# Nanobody mutations against a bacterial HTH hxlR-type domain-containing protein

Target sequence: MAVFDLLGRKWNMRILWELHKTSLSFRALQQSCDGMSPSVLNTRIKQLTDAKLVISSPEGYKLTALGTSLMETLDPLRDWSAQWKEQLSK

Starting nanobody: QVQLQESGGGLVQAGGSLRLSCAASGTIFNILISGWYRQAPGKEREFVAAILRNGVTLYADSVKGRFTISRDNAKNTVYLQMNSLKPEDTAVYYCAVLKFNPATGNADVYWGQGTQVTVSS

This is the structural model for those sequences.
Amino acid sequence: MAVFDLLGRKWNMRILWELHKTSLSFRALQQSCDGMSPSVLNTRIKQLTDAKLVISSPEGYKLTALGTSLMETLDPLRDWSAQWKEQLSK
Amino acid sequence: QVQLQESGGGLVQAGGSLRLSCAASGTIFNILISGWYRQAPGKEREFVAAILRNGVTLYADSVKGRFTISRDNAKNTVYLQMNSLKPEDTAVYYCAVLKFNPATGNADVYWGQGTQVTVSS
């Protein structure tokens, strides 16, 4: 599966983003993702686990080392942070 | 809304070279990945190459060593240098970008219109 197909699918980037903040149970992840249906979340989790980006643990779902590296590499809020810094300085 | 404009396609003899360009305009913030796909007649669209925001590059095995993706951030343009072209490389080549939407937390893929590459034997 190409990187565009995986990361461009609805919810996949959002799930990675939420798990980058903290590990979450299935239910907590649903709530963080606007109450996503259990069926959709199961499908997305399987895709991300098969891609070695997410893993299940006693504390819930979390990013693997590879998933963490991907999110740090992409840095989805880098542009936001830079823009916010500019607005704060005079 | 990102608009992508491809150029550089054409007809070339086997063993030859072409350079494709993809200029991005519009709301170009939060582009995380830029890349190229291709589609030959009767086949599914297939991944060719990508360049991540930090400069890391990825290639399909079929083009590794022959194609090089690069980026000019000042011009918001991504390039695909295609060397040692084979008839099997004949396809419509599509530029694509993955753009993060901070309002939804999703990323969306935007596609160019495609440029034809034809490699004659």

The site is mostly helical. Target F4 and L7 form a hydrophobic patch, and target M13, L74 and P76 add more nonpolar surface, bordered by charged R14, R78 and D79.

All structures and binding outcomes here are computed predictions, not measurements. Numbering runs sequentially along each chain rather than following an antibody scheme. Mutations are always in the nanobody, each pair applied to the best design so far, called the working design.

## L98->Y and V109->F

The L98->Y, V109->F variant has far lower predicted affinity than the starting design. Both original CDR3 residues rest on target F4, and the leucine also meets target L7. The variant cannot be placed reliably, so crowding by the new rings is only a possible explanation.

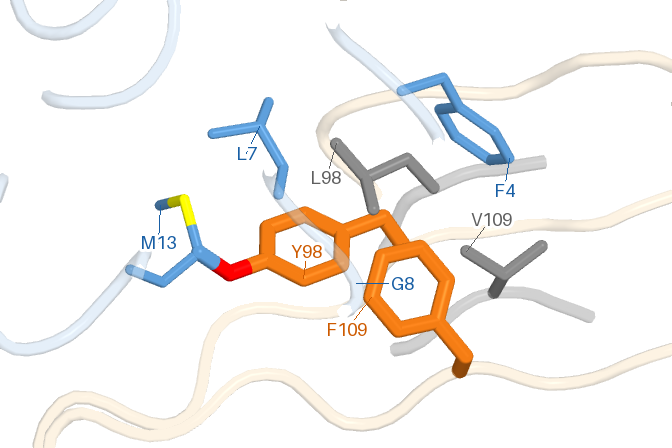
L98->Y and V109->F near target F4 and L7, with old side chains gray, new ones orange and target residues blue. The close-ups each come from a single predicted structure, whose polar contacts are dashed; the text counts only contacts that most of the models share.

## F100->S and N106->S

In predicted binding, F100->S with N106->S is a large step backward. Nanobody F100 covers target M13 and P76, while N106 hydrogen-bonds to the target W11 backbone. No dependable complex emerges, and serine may be too small for either role.

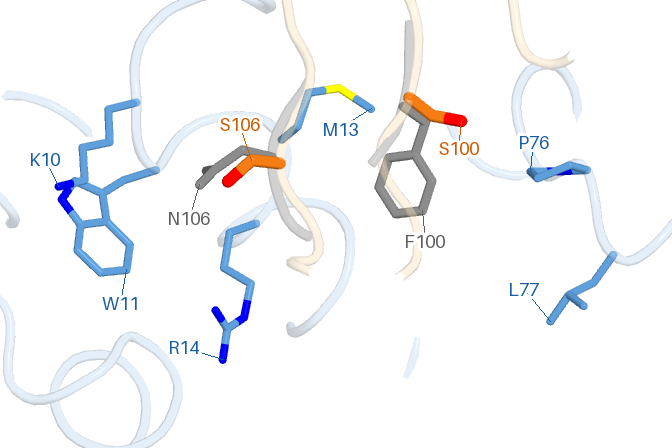
F100->S and N106->S near target W11, M13 and P76.

## I33->M and L98->W

With I33->M and L98->W, the modelled complex weakens sharply. Nanobody I33, in CDR1, touches target L74 and shares target F4 with nanobody L98. Longer or bulkier side chains may not fit here, though their placement is uncertain.

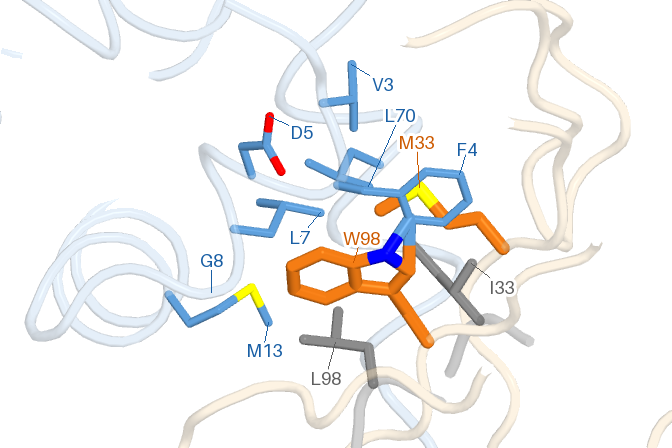
I33->M and L98->W near target F4 and L7.

## N30->G and L52->F

The N30->G, L52->F variant is predicted to perform on par with the working design, which stays unchanged. Position 30 loses a backbone hydrogen bond to target D79, while the phenylalanine keeps target T73 and L74 and adds L70. These effects may cancel.

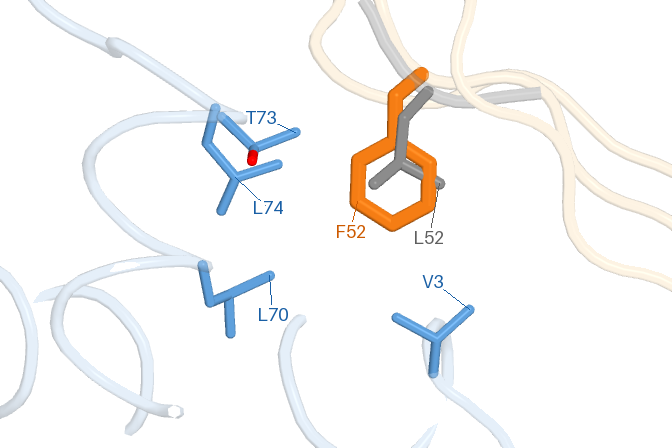
L52->F near target L70, T73 and L74.

## R53->W and G105->Y

Between the working design and the R53->W, G105->Y variant, the better predicted binder is the working design. Nanobody R53, in CDR2, forms a salt bridge with target D79, which tryptophan cannot do. Nanobody G105 pairs backbone to backbone with target R14. The variant's geometry is too uncertain to show what replaces these contacts.

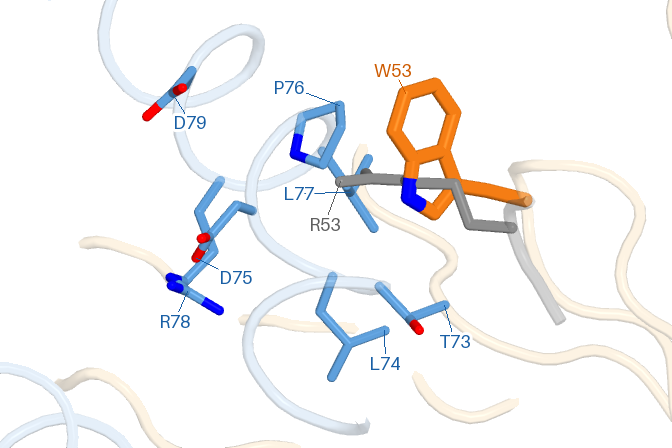
R53->W near target L74, R78 and D79.

## G105->R and N106->Q

Introducing G105->R and N106->Q produces a predicted gain in binding, and both are carried forward. Each position keeps its hydrogen bond to the target backbone. The arginine adds a salt bridge to target E18 and lies against R14 and W17, while the glutamine packs against target W11 and R14. These additions apparently outweigh repulsion between the arginine and target R14 and K21.

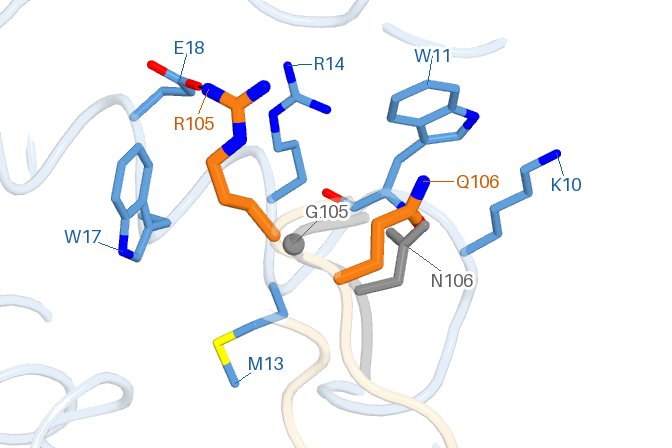
G105->R and N106->Q near target W11, R14, W17 and E18.

## N30->K and F100->M

The N30->K, F100->M variant has lower predicted affinity than the working design. The lysine reaches target D79 and Q83, but the methionine keeps only target M13, giving up W17 and P76. Nanobody R53 and R105 each lose a hydrogen bond too. A flexible chain seems a poor substitute for the broad ring.

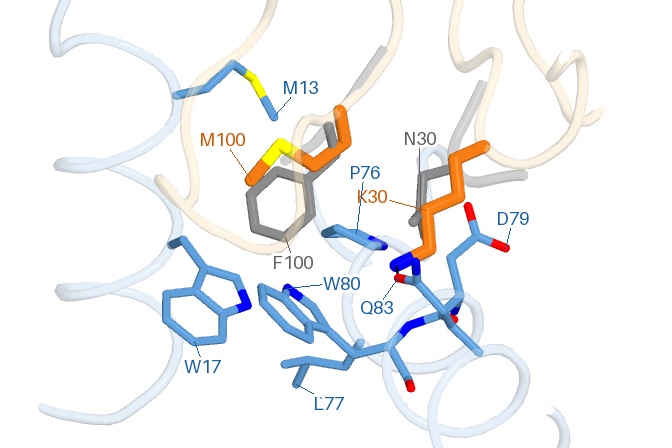
N30->K and F100->M near target M13, W17, P76 and D79.

## L98->S and F100->T

For predicted binding, L98->S with F100->T is a major setback. Small polar residues replace those covering target F4, L7, M13, W17 and P76. This probably removes essential hydrophobic packing, although no reliable arrangement emerges to confirm it.

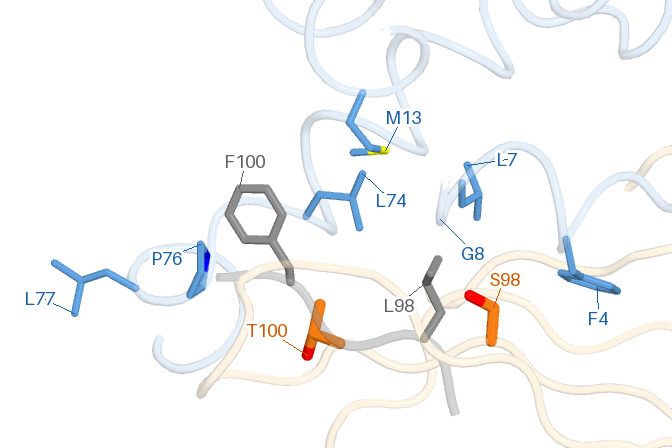
L98->S and F100->T near target F4, L7, M13 and P76.

## R53->N and R105->G

Owing to R53->N and R105->G, the complex is predicted to weaken. The salt bridges to target D79 and E18 both disappear. The asparagine only grazes target T73 and L74, and the glycine retains just the backbone bond to target R14. Either mutation could be responsible.

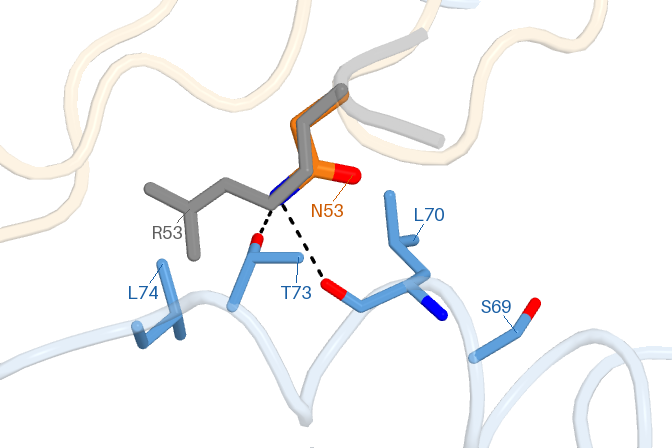
R53->N near target T73 and L74, with the old binder laid onto the new pose.

## R53->W and R105->I

The R53->W, R105->I variant is expected to perform worse than the working design. The nanobody shifts, bringing the tryptophan to target L53, L66, S69 and L70. The isoleucine keeps packing against target R14 and W17 but cannot pair with E18. Other contacts with target L74 and P76 are lost, and the new ones apparently do not compensate.

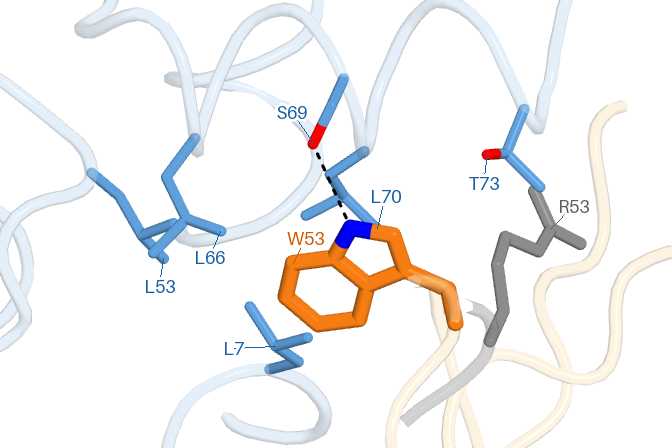
R53->W near target L53, L66, S69 and L70, with the old binder laid onto the new pose.

## F29->I and F100->R

Compared with the F29->I, F100->R variant, the working design is by far the better predicted binder. Nanobody F29 touches target D79, and nanobody F100 occupies nonpolar surface where burying a charge is probably costly. The new contacts cannot be modelled with confidence.

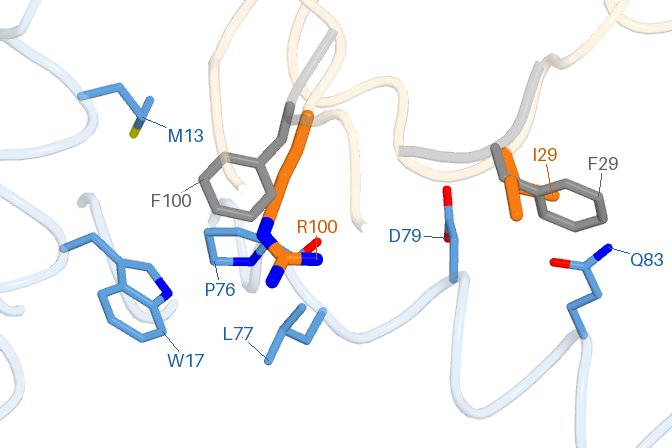
F29->I and F100->R near target M13, P76 and D79, with the variant laid onto the earlier pose.

## L32->N and A96->T

Introducing L32->N and A96->T produces a large predicted loss in binding. Position 32 trades packing against target L74 for a hydrogen bond to its backbone, while position 96 still touches target F4. Nanobody F100 also loses target P76. Polar groups may be poorly suited to these hydrophobic neighbors.

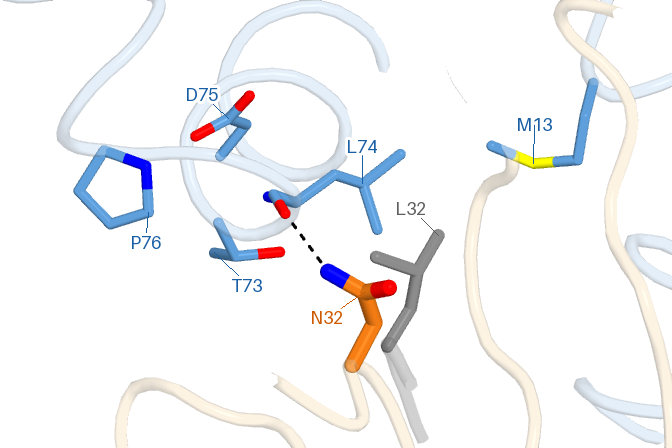
L32->N near target L74 and P76.

## R53->N and G55->K

The R53->N, G55->K variant has higher predicted affinity and becomes the working design. The asparagine gives up the salt bridge to target D79 but hydrogen-bonds to the backbone of target T73 and L74, and removes a positive charge near target R78. The lysine only brushes target T73, which nanobody V56 now packs against. The earlier loss with R53->N may therefore reflect its partner R105->G, or the absence of this lysine.

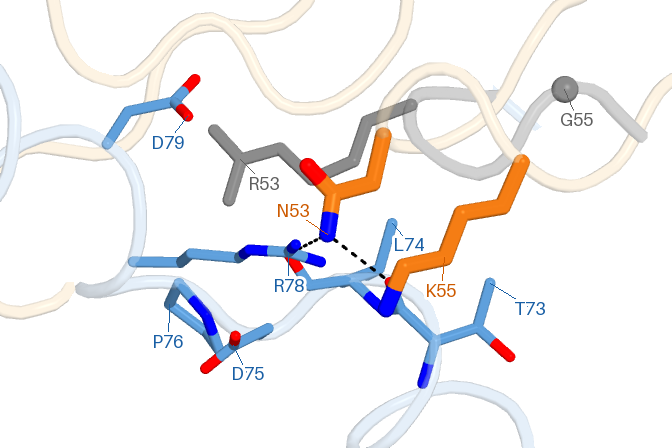
R53->N and G55->K near target T73, L74 and R78.

## L98->Y and A107->I

In modelled binding, L98->Y with A107->I is a long step backward. The tyrosine hydrogen-bonds to the target F4 backbone but leaves L7, while position 107 still meets target M13. Target F4 loses nanobody Y37 and gains other neighbors, suggesting that the added bulk rearranges this patch.

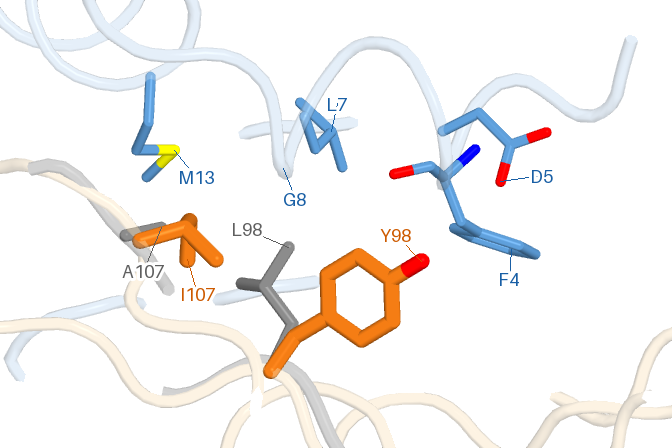
L98->Y and A107->I near target F4, L7, G8 and M13.

## G35->P and Q106->D

With G35->P and Q106->D, the modelled complex strengthens, and both mutations are kept. The proline packs against target F4, which glycine scarcely reaches. The aspartate hydrogen-bonds to the backbone of target R14 as well as W11, a role that suits a short carboxylate. Nanobody Y37, F100 and V109 gain contacts too, and neither mutation can be credited alone.

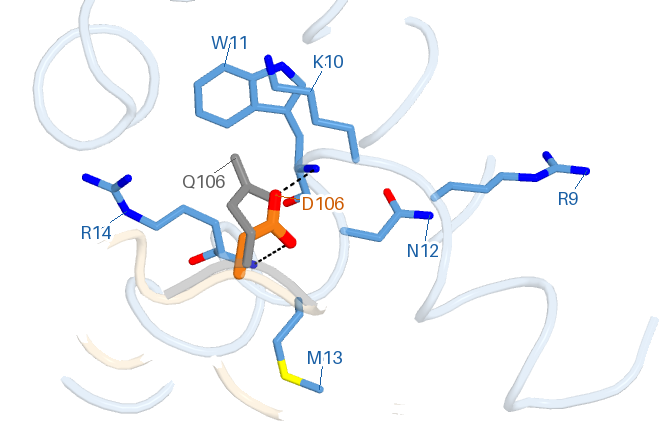
Q106->D near target W11 and R14.

## P102->V and R105->G

The P102->V, R105->G variant is predicted to perform worse than the working design. The valine preserves contact with target L77, but the glycine forfeits the salt bridge to target E18 and packing against R14 and W17, the likelier cause. Nanobody D106 gains a salt bridge to target R14 while losing its bond to W11.

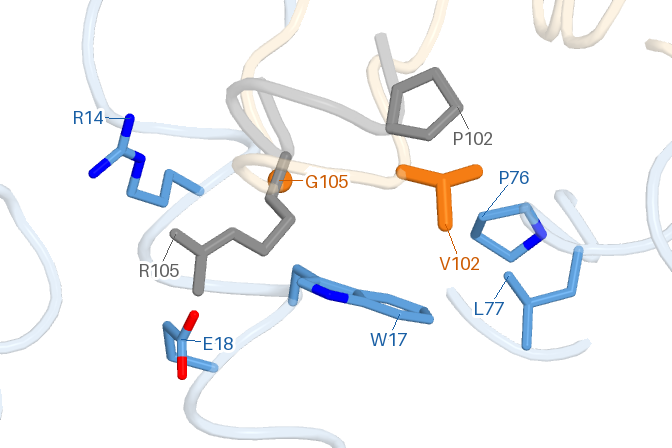
P102->V and R105->G near target R14, W17, E18 and L77.

## F100->T and T104->P

Of the working design and the F100->T, T104->P variant, the former is much the better predicted binder. Threonine probably cannot span target M13, W17, P76 and L77 as the ring does, and proline may disturb the backbone hydrogen bond from position 104 to target R14. The variant's placement remains unresolved.

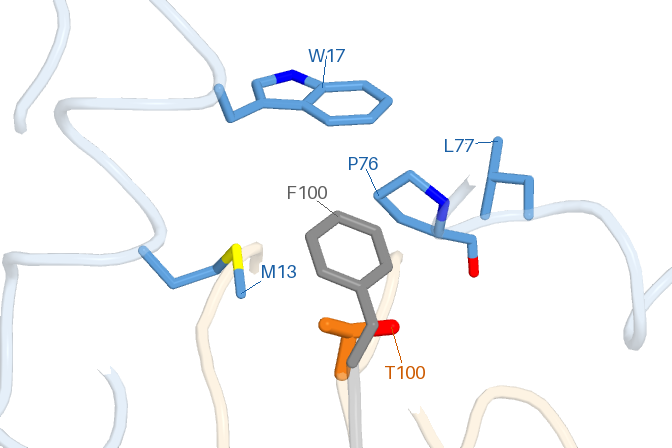
F100->T near target M13, W17, P76 and L77, with the variant laid onto the earlier pose.

## G35->P, R53->N, G55->K, G105->R and N106->D together

The best design overall carries these five mutations. It is predicted to bind far better than the start, with a confidently modelled interface.

Final nanobody: QVQLQESGGGLVQAGGSLRLSCAASGTIFNILISPWYRQAPGKEREFVAAILNNKVTLYADSVKGRFTISRDNAKNTVYLQMNSLKPEDTAVYYCAVLKFNPATRDADVYWGQGTQVTVSS

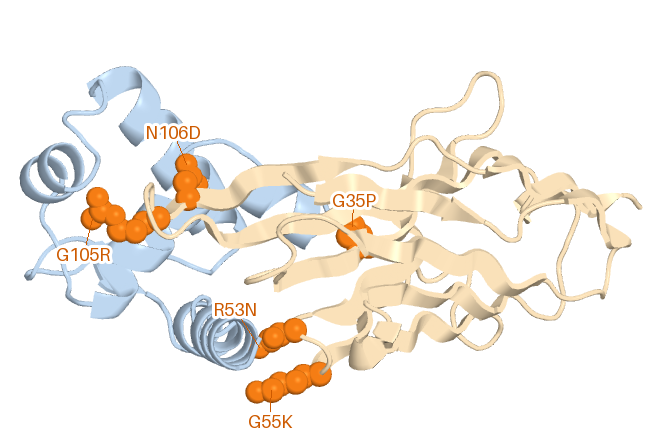
The whole final complex, with the target pale blue, the nanobody pale orange and side chains differing from the start as orange spheres.

## What this target wants

Because mutations come in pairs, single-position preferences are inferences. The predictions favor compact nonpolar side chains around target F4, supplied by nanobody I33, P35, A96, L98 and V109. They also favor leucine at 32 against target L74, and phenylalanine at 100 across target M13, W17, P76 and L77.

Around this core, they favor arginine at 105 to reach target W17 and E18, and short polar residues that bond to the target backbone: aspartate at 106 and asparagine at 53, the latter alongside lysine at 55.

They argue against aromatic or small polar residues at 98, tryptophan at 53, polar residues at 32 and 96 together, and replacing nanobody F100 or R105.